# Nanobody substitutions against a Streptomyces STAS domain

The surface this nanobody covers on its target, a STAS domain-containing protein from Streptomyces, takes in the end of a helix, the loop and strand that follow it, and nearby segments toward the C-terminus. It offers a mix of nonpolar side chains and exposed backbone. All structures and binding effects here are computed, and none has been tested experimentally.

Target sequence: MSEDPEVLTTVTGEVRVVRVAGEFDFDTAERLVRAFDPREGGGATATVLDLSQVRFADSAFLHALLQARARHLEAGVPLVLAQPAACVVRLLEVTGTTGSFTLAGTVTAAVSAARGVSSDGPTEG

Starting nanobody: QLQLVESGGGLVQAGGSMRLSCAASRNIRDHILGWHRQAPGKQRELVAKIGNKSTYYADSVKGRFTISRDNTKNTVYLQMNSLKVEDTAVYYCAAYDLGINGLYWGQGTQVTVSS

Computed backbone of the complex, before any changes:
């Protein structure tokens, strides 16, 4: 039996952080598409995906990420990927899609990046 | 690099209307677009933003302001109706690229609402 993906959503300063863990295949990818949907944010103005605990990701996982990107663009909601696990990094690299996403090395950095887009502009020159 | 240039600002009487434009130097169809404003002595605040289909408005401007985009002209607009003195600010156009390039800002245009 495969372990179901875990999905945990929290809100930090109007940024929705969606943490997913485990292995993803075709049968579980639609759950990710729904979880990533910006309408699931309950008023959050930006989304961070914490991908640090992903243990396996294939083309179905990439489809979920690309759908998330498209839906965030449609909704006007910034999207940042935080701490992608090695398997996710590899997937983005071999498919040539790394440049389609904003990546951050930590969840904290991702939240700060997402807030800068949603609420405050540049303060300096 | 994406350049954004705002226009259409100026002096307007309270209760009046004004339309701001922001011209982008290239294709914006993959960008989230927005308008921010900064009143004297205040922090810059989001006024409105628009994705490909949906819009967001700050509570202080809902029902009075309308954001729109024309991707064929690489332009985003802010129609401002029923203007109040409290709307006086420098208005900035913003564009967010969901890829690695991030956030771009225009230089701002002054809107002054007189009573």
């Amino acid at each position: 039996m495969s372990e179901d993906p875990e999905v945990l959503t929290t809100v930090t300063g109007e940024v929705r952080v969606v943490r997913v863990a485990g292995e993803f295949d075709f049968d579980t990818a639609e759950r990710l598409v729904r979880a990533f949907d910006p309408r699931e944010g309950g008023g959050a103005t930006a989304t961070v995906l914490d991908l640090s605990q992903v243990r396996f990701a294939d083309s179905a996982f990439l489809h979920a990420l690309l759908q998330a990107r498209a839906r965030h663009l449609e909704a006007g909601v910034p999207l940042v990927l935080a701490q992608p696990a090695a398997c996710v990094v590899r997937l983005l690299e071999v498919t040539g899609t790394t440049g389609s996403f904003t990546l951050a090395g930590t969840v904290t950095a991702a939240v700060s990046a997402a807030r800068g887009v949603s609420s405050d502009g540049p303060t300096e020159g | 690099q994406l350049q954004l240039v705002e226009s259409g600002g100026g002096l307007v009487q309270a209760g009046g209307s004004m339309r701001l434009s922001c011209a982008a130097s290239r294709n914006i169809r993959d960008h989230i677009l927005g308008w921010h404003r900064q009143a004297p002595g205040k922090q810059r605040e989001l006024v409105a933003k628009i994705g490909n289909k949906s819009t967001y408005y700050a509570d202080s401007v809902k029902g009075r302001f309308t954001i729109s985009r024309d991707n064929t002209k690489n332009t985003v607009y802010l129609q401002m109706n029923s203007l109040k003195v409290e709307d006086t600010a420098v208005y900035y156009c913003a564009a967010y690229d969901l890829g690695i390039n991030g956030l771009y800002w225009g230089q701002g245009t002054q809107v002054t609402v007189s009573s």

Numbering is sequential along each chain and follows no antibody scheme. At the start, binder CDR2 hydrogen-bonds to the target backbone around Leu73 to Gly76, and Ile32 of CDR1 rests against the same region. CDR3 reaches target Arg69, Pro78, Thr102 and Val117. Each candidate is made from and compared with the working design, meaning the best so far.

## 1. Asn52Leu/Gly99Arg

Asn52Leu/Gly99Arg is predicted to weaken binding greatly. In the starting design, binder Asn52 makes backbone hydrogen bonds with target Leu73 and Glu74, and the backbone of binder Gly99 bonds to target Thr102. The variant cannot be placed reliably. Arginine may crowd a close backbone approach, but either substitution could be responsible.

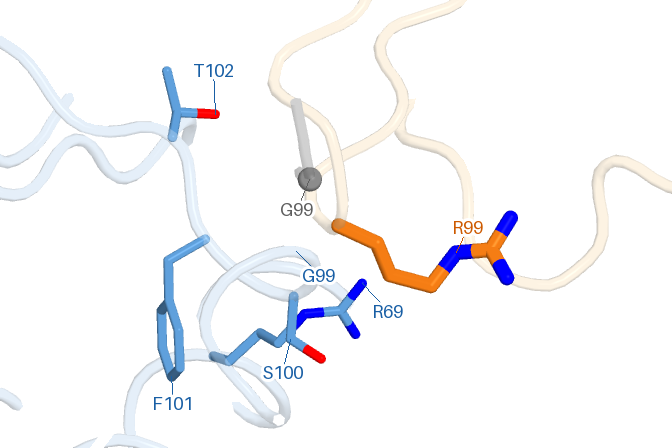
Gly99Arg laid onto the earlier pose near target Arg69 and Thr102, with the old side chain gray, the new one orange and target residues blue. Only one of the repeated predictions is pictured each time, with dashes for its possible hydrogen bonds; only those that persist from model to model count as bonds in the text.

## 2. Asp97Asn/Leu98Asp

With Asp97Asn/Leu98Asp, predicted binding is much weaker. Binder Asp97 only grazes target Thr102, whereas binder Leu98 lies against target Arg69 and Leu73 and pairs its backbone with Thr102. No dependable complex emerges for the variant. Putting a carboxylate where a hydrocarbon side chain packs is a plausible cause, though the pair does not isolate it.

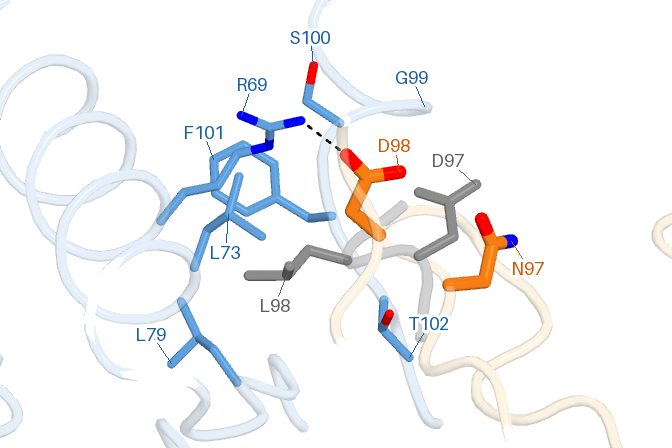
Asp97Asn and Leu98Asp with target Arg69, Leu73 and Thr102.

## 3. Lys49Tyr/Tyr96Trp

Lys49Tyr/Tyr96Trp is computed to be strongly unfavorable. Lys49 in CDR2 hydrogen-bonds to the backbone of target Thr45 and Gly76. Tyr96 in CDR3 contacts target Pro78 and Val117 and bonds to Thr102. Both sites gain bulk at once, and with the variant's placement uncertain, this candidate alone cannot assign the blame.

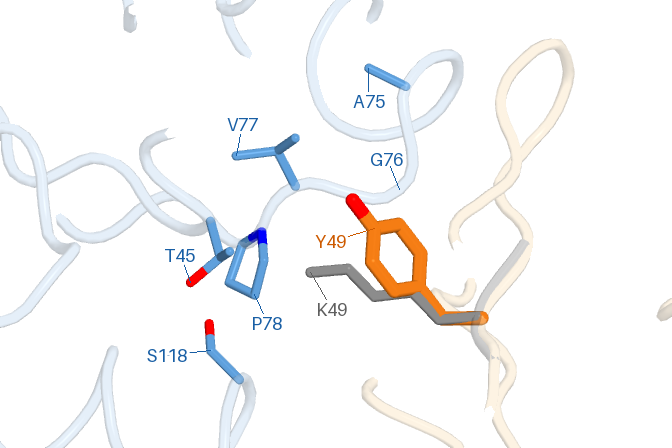
Lys49Tyr laid onto the earlier pose beside target Thr45 and Gly76.

## 4. Asn52Asp/Gly99Ala

Predicted binding is sharply reduced by Asn52Asp/Gly99Ala. These are milder changes than those in candidate 1, yet again there is no trustworthy pose. Aspartate at binder position 52 might repel target Glu74, or even a methyl group at binder position 99 might disturb the backbone bond to target Thr102.

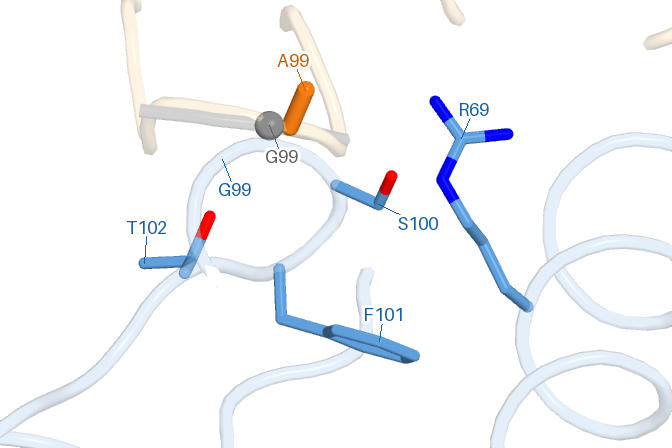
Binder Gly99Ala with target Arg69 and the Gly99 to Thr102 segment.

## 5. Tyr96Gly

Tyr96Gly is predicted to impair binding severely. Glycine removes the ring that meets target Pro78 and Val117, along with the hydroxyl that bonds to Thr102, and the nanobody has no well-defined position. Lost packing and a looser CDR3 could both contribute.

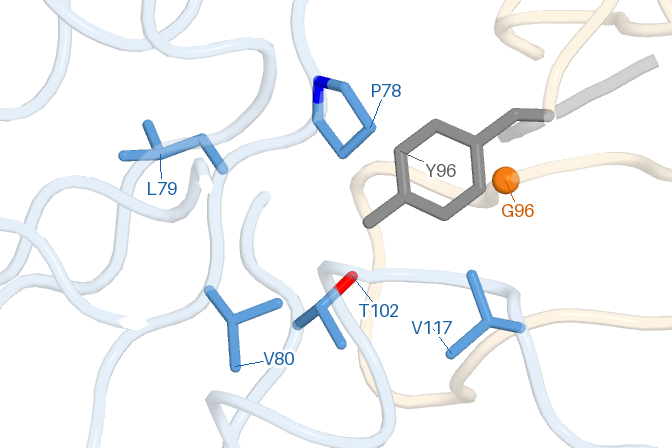
Tyr96Gly with target Pro78, Thr102 and Val117.

## 6. Tyr96Trp

Tyr96Trp alone improves predicted binding and joins the working design. The indole keeps contact with target Pro78 and lies against Val80, Thr102 and Ala113, giving up tyrosine's hydrogen bond and its Val117 contact. The backbone of binder Asp97 gains a bond to target Arg69, while binder Leu98 loses a backbone bond to target Thr102.

Broader nonpolar coverage appears to be worth more than the hydroxyl. This also points to Lys49Tyr, alone or in combination, as the problem in candidate 3.

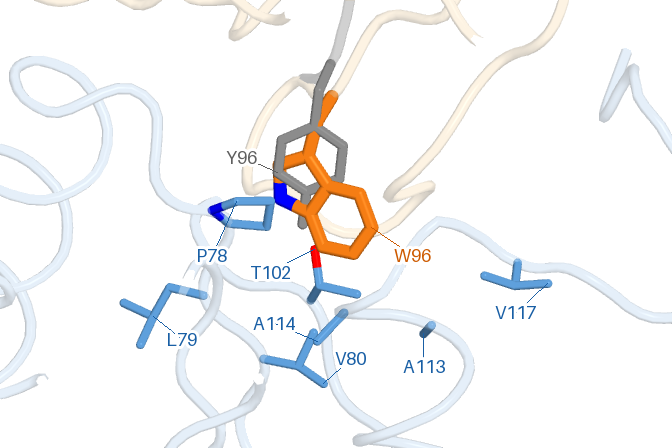
Tyr96Trp among target Pro78, Val80, Thr102 and Ala113.

## 7. Asn101Leu

Asn101Leu leaves predicted binding essentially unchanged and is not kept. Neither residue at this CDR3 position holds a steady contact with the target, so the extra hydrophobicity probably has little to act on. Elsewhere, binder Trp96 picks up target Ala114, and binder Asp97 loses its bond to target Arg69.

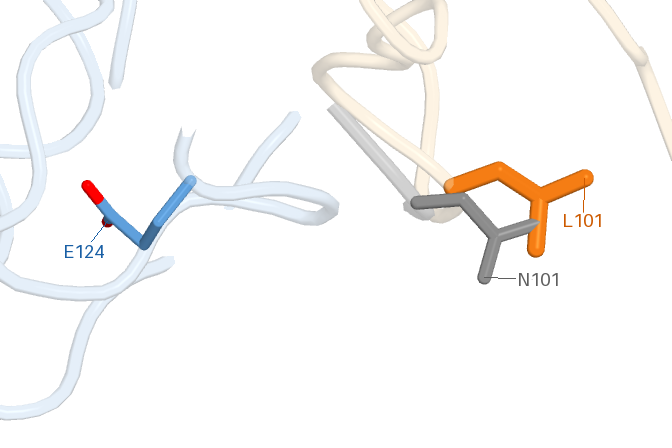
Asn101Leu with target Glu124.

## 8. Gly51Leu/Ile100Tyr

For Gly51Leu/Ile100Tyr, predicted binding is far weaker. Binder Gly51 sits at the fringe of target Leu73, Glu74 and Gly76, and binder Ile100 pairs its backbone with target Gly99. Added bulk could displace either loop, but the modeled complex is too uncertain to show which.

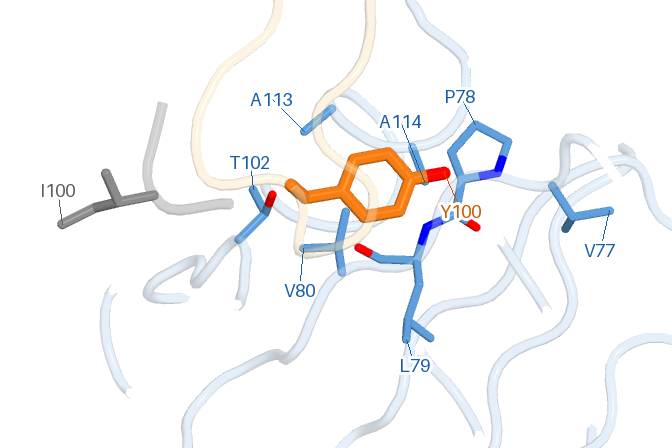
Ile100Tyr laid onto the earlier pose, with target Pro78, Val80 and Thr102.

## 9. Leu98Phe

Leu98Phe is predicted to strengthen binding and is carried forward with Trp96. The ring retains leucine's contacts with target Arg69, His72 and Leu73 and extends to Pro78 and Leu79. Its backbone now pairs with target Phe101 as well as Thr102. Binder Asp97 and Ile100 lose their backbone bonds to target Arg69 and Gly99, respectively. The larger, flat side chain seems to fill the space between helix and strand well enough to outweigh those losses.

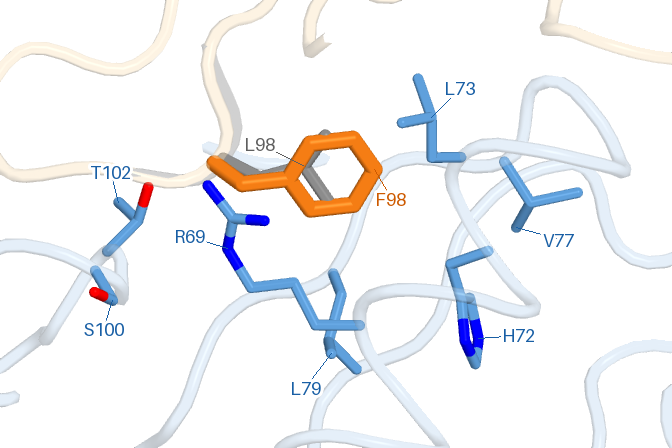
Leu98Phe among target Arg69, His72, Leu73 and Leu79.

## 10. Phe98Thr

Phe98Thr is computed to be highly unfavorable, so phenylalanine stays. Threonine hydrogen-bonds to target Arg69 and still touches Leu73, but it loses the contacts with His72, Pro78 and Leu79 and the backbone pairing with Phe101 and Thr102. A large nonpolar side chain may be what holds this stretch of CDR3 in position for those bonds.

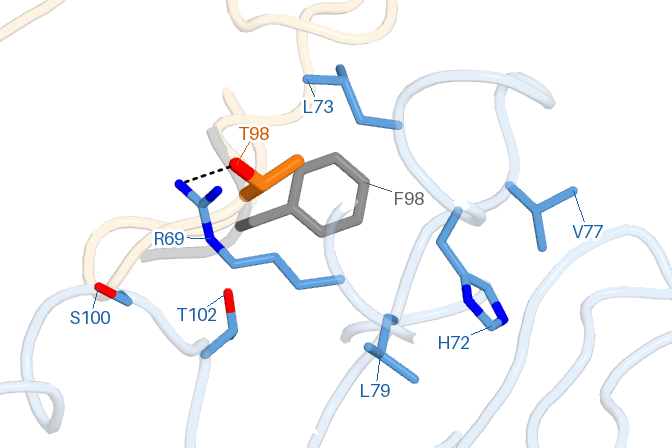
Phe98Thr with target Arg69, Leu73 and Thr102.

## 11. Trp96Gly

Trp96Gly greatly reduces predicted binding. No side chain remains to cover target Pro78, Val80 and Thr102, and no reliable binding arrangement is found. Together with candidate 5, this suggests that position 96 is an anchor even when binder Phe98 is present.

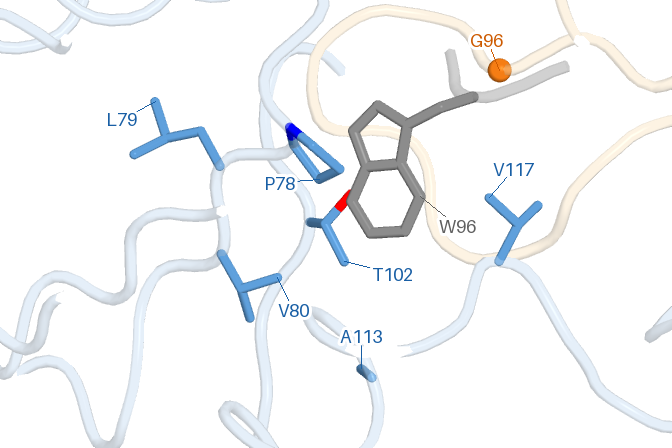
Trp96Gly with target Pro78, Val80 and Thr102.

## 12. Leu103Ala

Predicted binding is about the same with Leu103Ala, and the working design keeps leucine. Binder Leu103 rests against target Gly116 and Val117, while alanine only brushes Val117. Binder Ser54 gains hydrogen bonds to the backbone of target Glu74 and Ala75. Either leucine contributes little or those gains offset its removal.

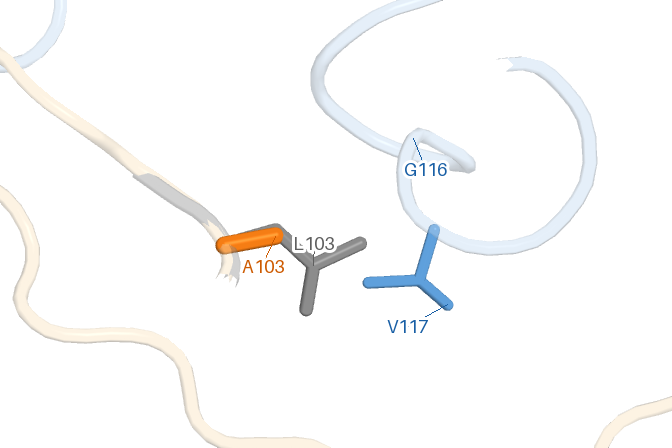
Leu103Ala beside target Gly116 and Val117.

## 13. Trp96Pro

Trp96Pro is predicted to weaken binding drastically. The variant has no credible pose to inspect. Proline's small ring is unlikely to span target Pro78, Val80 and Thr102 as the indole does, and its constrained backbone may also distort the start of CDR3.

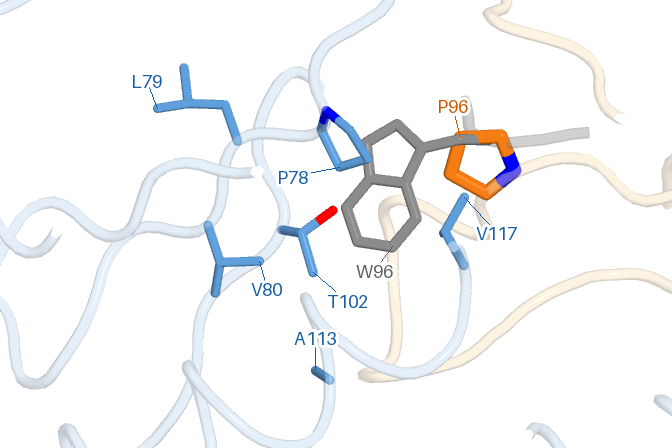
Trp96Pro laid onto the earlier pose near target Pro78, Val80 and Thr102.

## 14. His31Leu/Ile100Pro

His31Leu/Ile100Pro is computed to be favorable, and both substitutions enter the working design. Position 31 in CDR1 has only a glancing contact with target Leu73 before and after, and binder Pro100 rests on target Gly99 as isoleucine does. Binder Ser54 gains bonds to the backbone of target Glu74 and Ala75, while binder Asn52 loses its backbone bond with Glu74.

These contacts do not clearly explain the gain. Proline may stiffen CDR3 in a useful shape, but neither substitution can be credited separately.

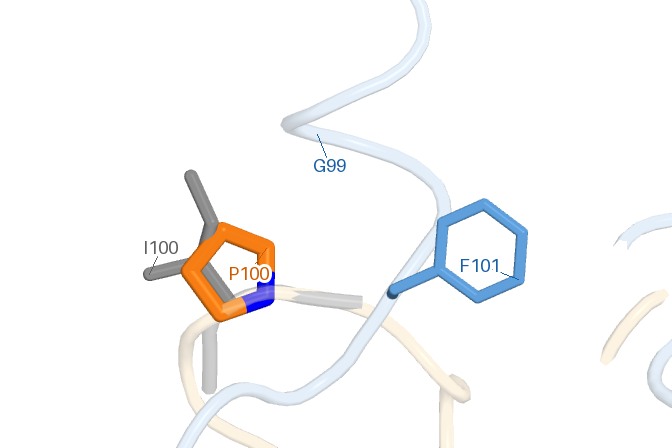
Ile100Pro beside target Gly99 and Phe101.

## 15. Lys49Val/Gly51Tyr

Lys49Val/Gly51Tyr makes predicted binding much weaker. Valine cannot replace the hydrogen bond from binder Lys49 to the backbone of target Gly76, and tyrosine may be too large for the space beside target Leu73 and Glu74. Both ideas fit candidates 3 and 8, but the pose is unresolved and neither position is changed alone.

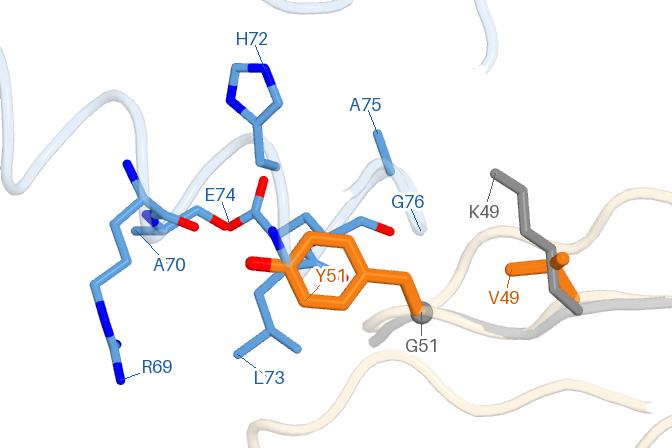
Lys49Val and Gly51Tyr laid onto the earlier pose near target Leu73, Glu74 and Gly76.

## 16. Asn52Phe

Asn52Phe is predicted to impair binding. Phenylalanine keeps the backbone bond with target Leu73 and the contact with Glu74, but loses the packing against Leu73. The neighboring binder Lys53 loses both its packing and its salt bridge with target Glu74. The cost may therefore come partly from disturbing the charge pair next door.

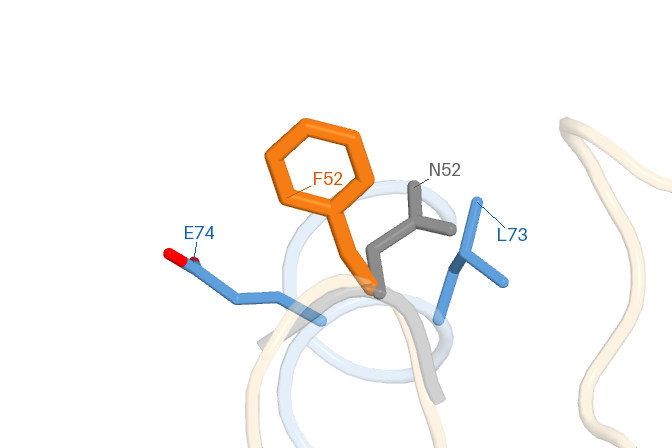
Asn52Phe beside target Leu73 and Glu74.

## 17. Trp96Leu

With Trp96Leu, predicted binding is greatly reduced. Leucine reaches target Pro78 and Val117 but misses Val80, Thr102 and Ala113. Binder Ile32 and Phe98 also lose contact with target Pro78, and Phe98 with target Leu79. A new salt bridge from binder Asp30 to target Arg69 does not compensate. Hydrophobicity alone seems insufficient here, and the broad indole may help seat its neighbors.

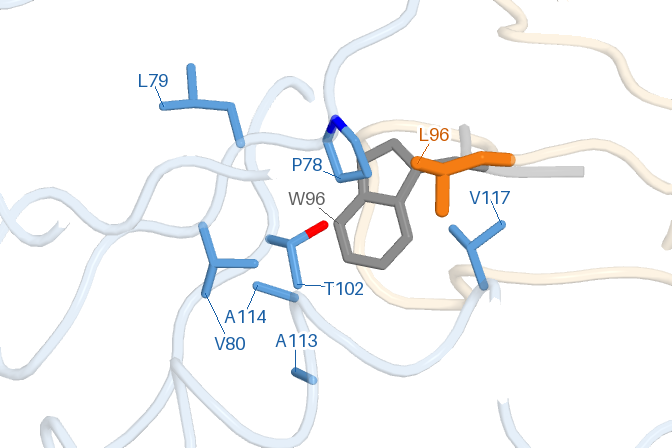
Trp96Leu with target Pro78, Val80, Ala113 and Val117.

## 18. Leu103Trp

Predicted binding is stronger with Leu103Trp, which is kept. Tryptophan retains target Gly116, trades Val117 for Pro78 and hydrogen-bonds to the backbone of Ala114. Binder Trp96 gains contact with target Ala114, framework Trp105 meets target Gly116, and binder Asn52 recovers its backbone bond with target Glu74. In exchange, binder Ser54 loses the bonds gained in candidate 14, and binder Phe98 loses target Pro78.

Since alanine and leucine perform alike here, the benefit plausibly comes from the indole's longer reach and its NH donor, which both lack.

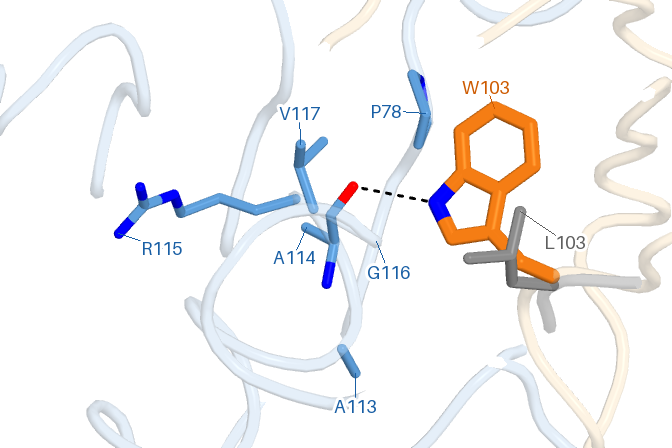
Leu103Trp with target Pro78, Ala114 and Gly116.

## 19. Arg29Gly

Arg29Gly is computed to be roughly neutral and is not adopted. Arginine and glycine both make only marginal contact with target Leu73, which suggests that this CDR1 side chain adds little to the interface.

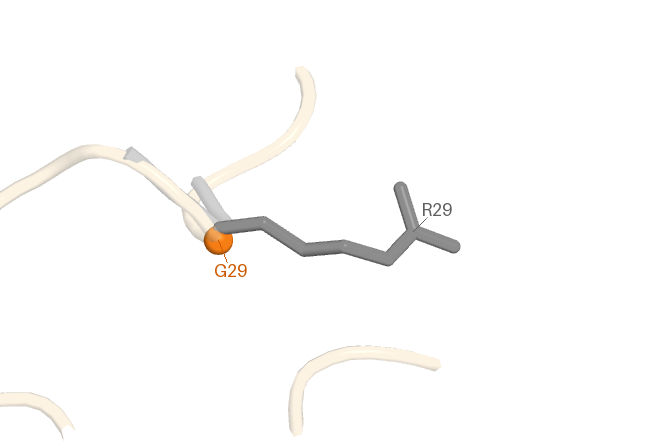
Arg29Gly, with no target residue close enough to be drawn.

## The best design and what the target wants

The best design is candidate 18, which carries His31Leu/Tyr96Trp/Leu98Phe/Ile100Pro/Leu103Trp. Its predicted binding is far stronger than that of the start, and its interface is modeled with confidence.

Final nanobody: QLQLVESGGGLVQAGGSMRLSCAASRNIRDLILGWHRQAPGKQRELVAKIGNKSTYYADSVKGRFTISRDNTKNTVYLQMNSLKVEDTAVYYCAAWDFGPNGWYWGQGTQVTVSS

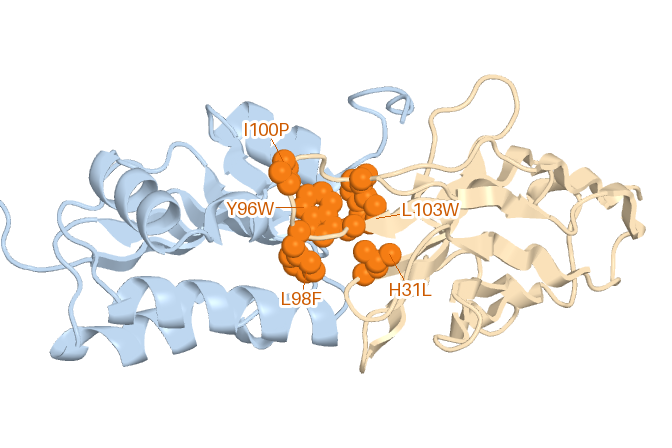
The whole final complex, with the target pale blue, the binder pale orange and side chains that differ from the start as orange spheres.

The predictions favor large aromatic side chains in CDR3. Binder position 96 does best with tryptophan across target Pro78, Val80, Thr102, Ala113 and Ala114. Binder position 98 favors phenylalanine against target Arg69, His72, Leu73 and Leu79, with its backbone paired to Phe101 and Thr102. Binder position 103 tolerates a small residue but benefits from a tryptophan that bonds to the target backbone. Binder Leu31 and Pro100 are supported only as a pair.

CDR2 supplies the polar part of the modeled interface. Binder Lys49 bonds to the backbone of target Thr45 and Gly76, binder residues 52 to 54 pair with the end of the target helix, and binder Lys53 forms a salt bridge with target Glu74. Beside them, Ile32 of CDR1 covers target Leu73 and the following loop, though it is never varied.

The predictions argue against glycine, proline or leucine at binder position 96, threonine and probably aspartate at 98, and phenylalanine at 52. They also favor keeping binder Lys49, Gly51 and Gly99, with less certainty because those change only in paired substitutions. The changes tried at binder positions 29 and 101, which hardly engage the target, bring no predicted benefit.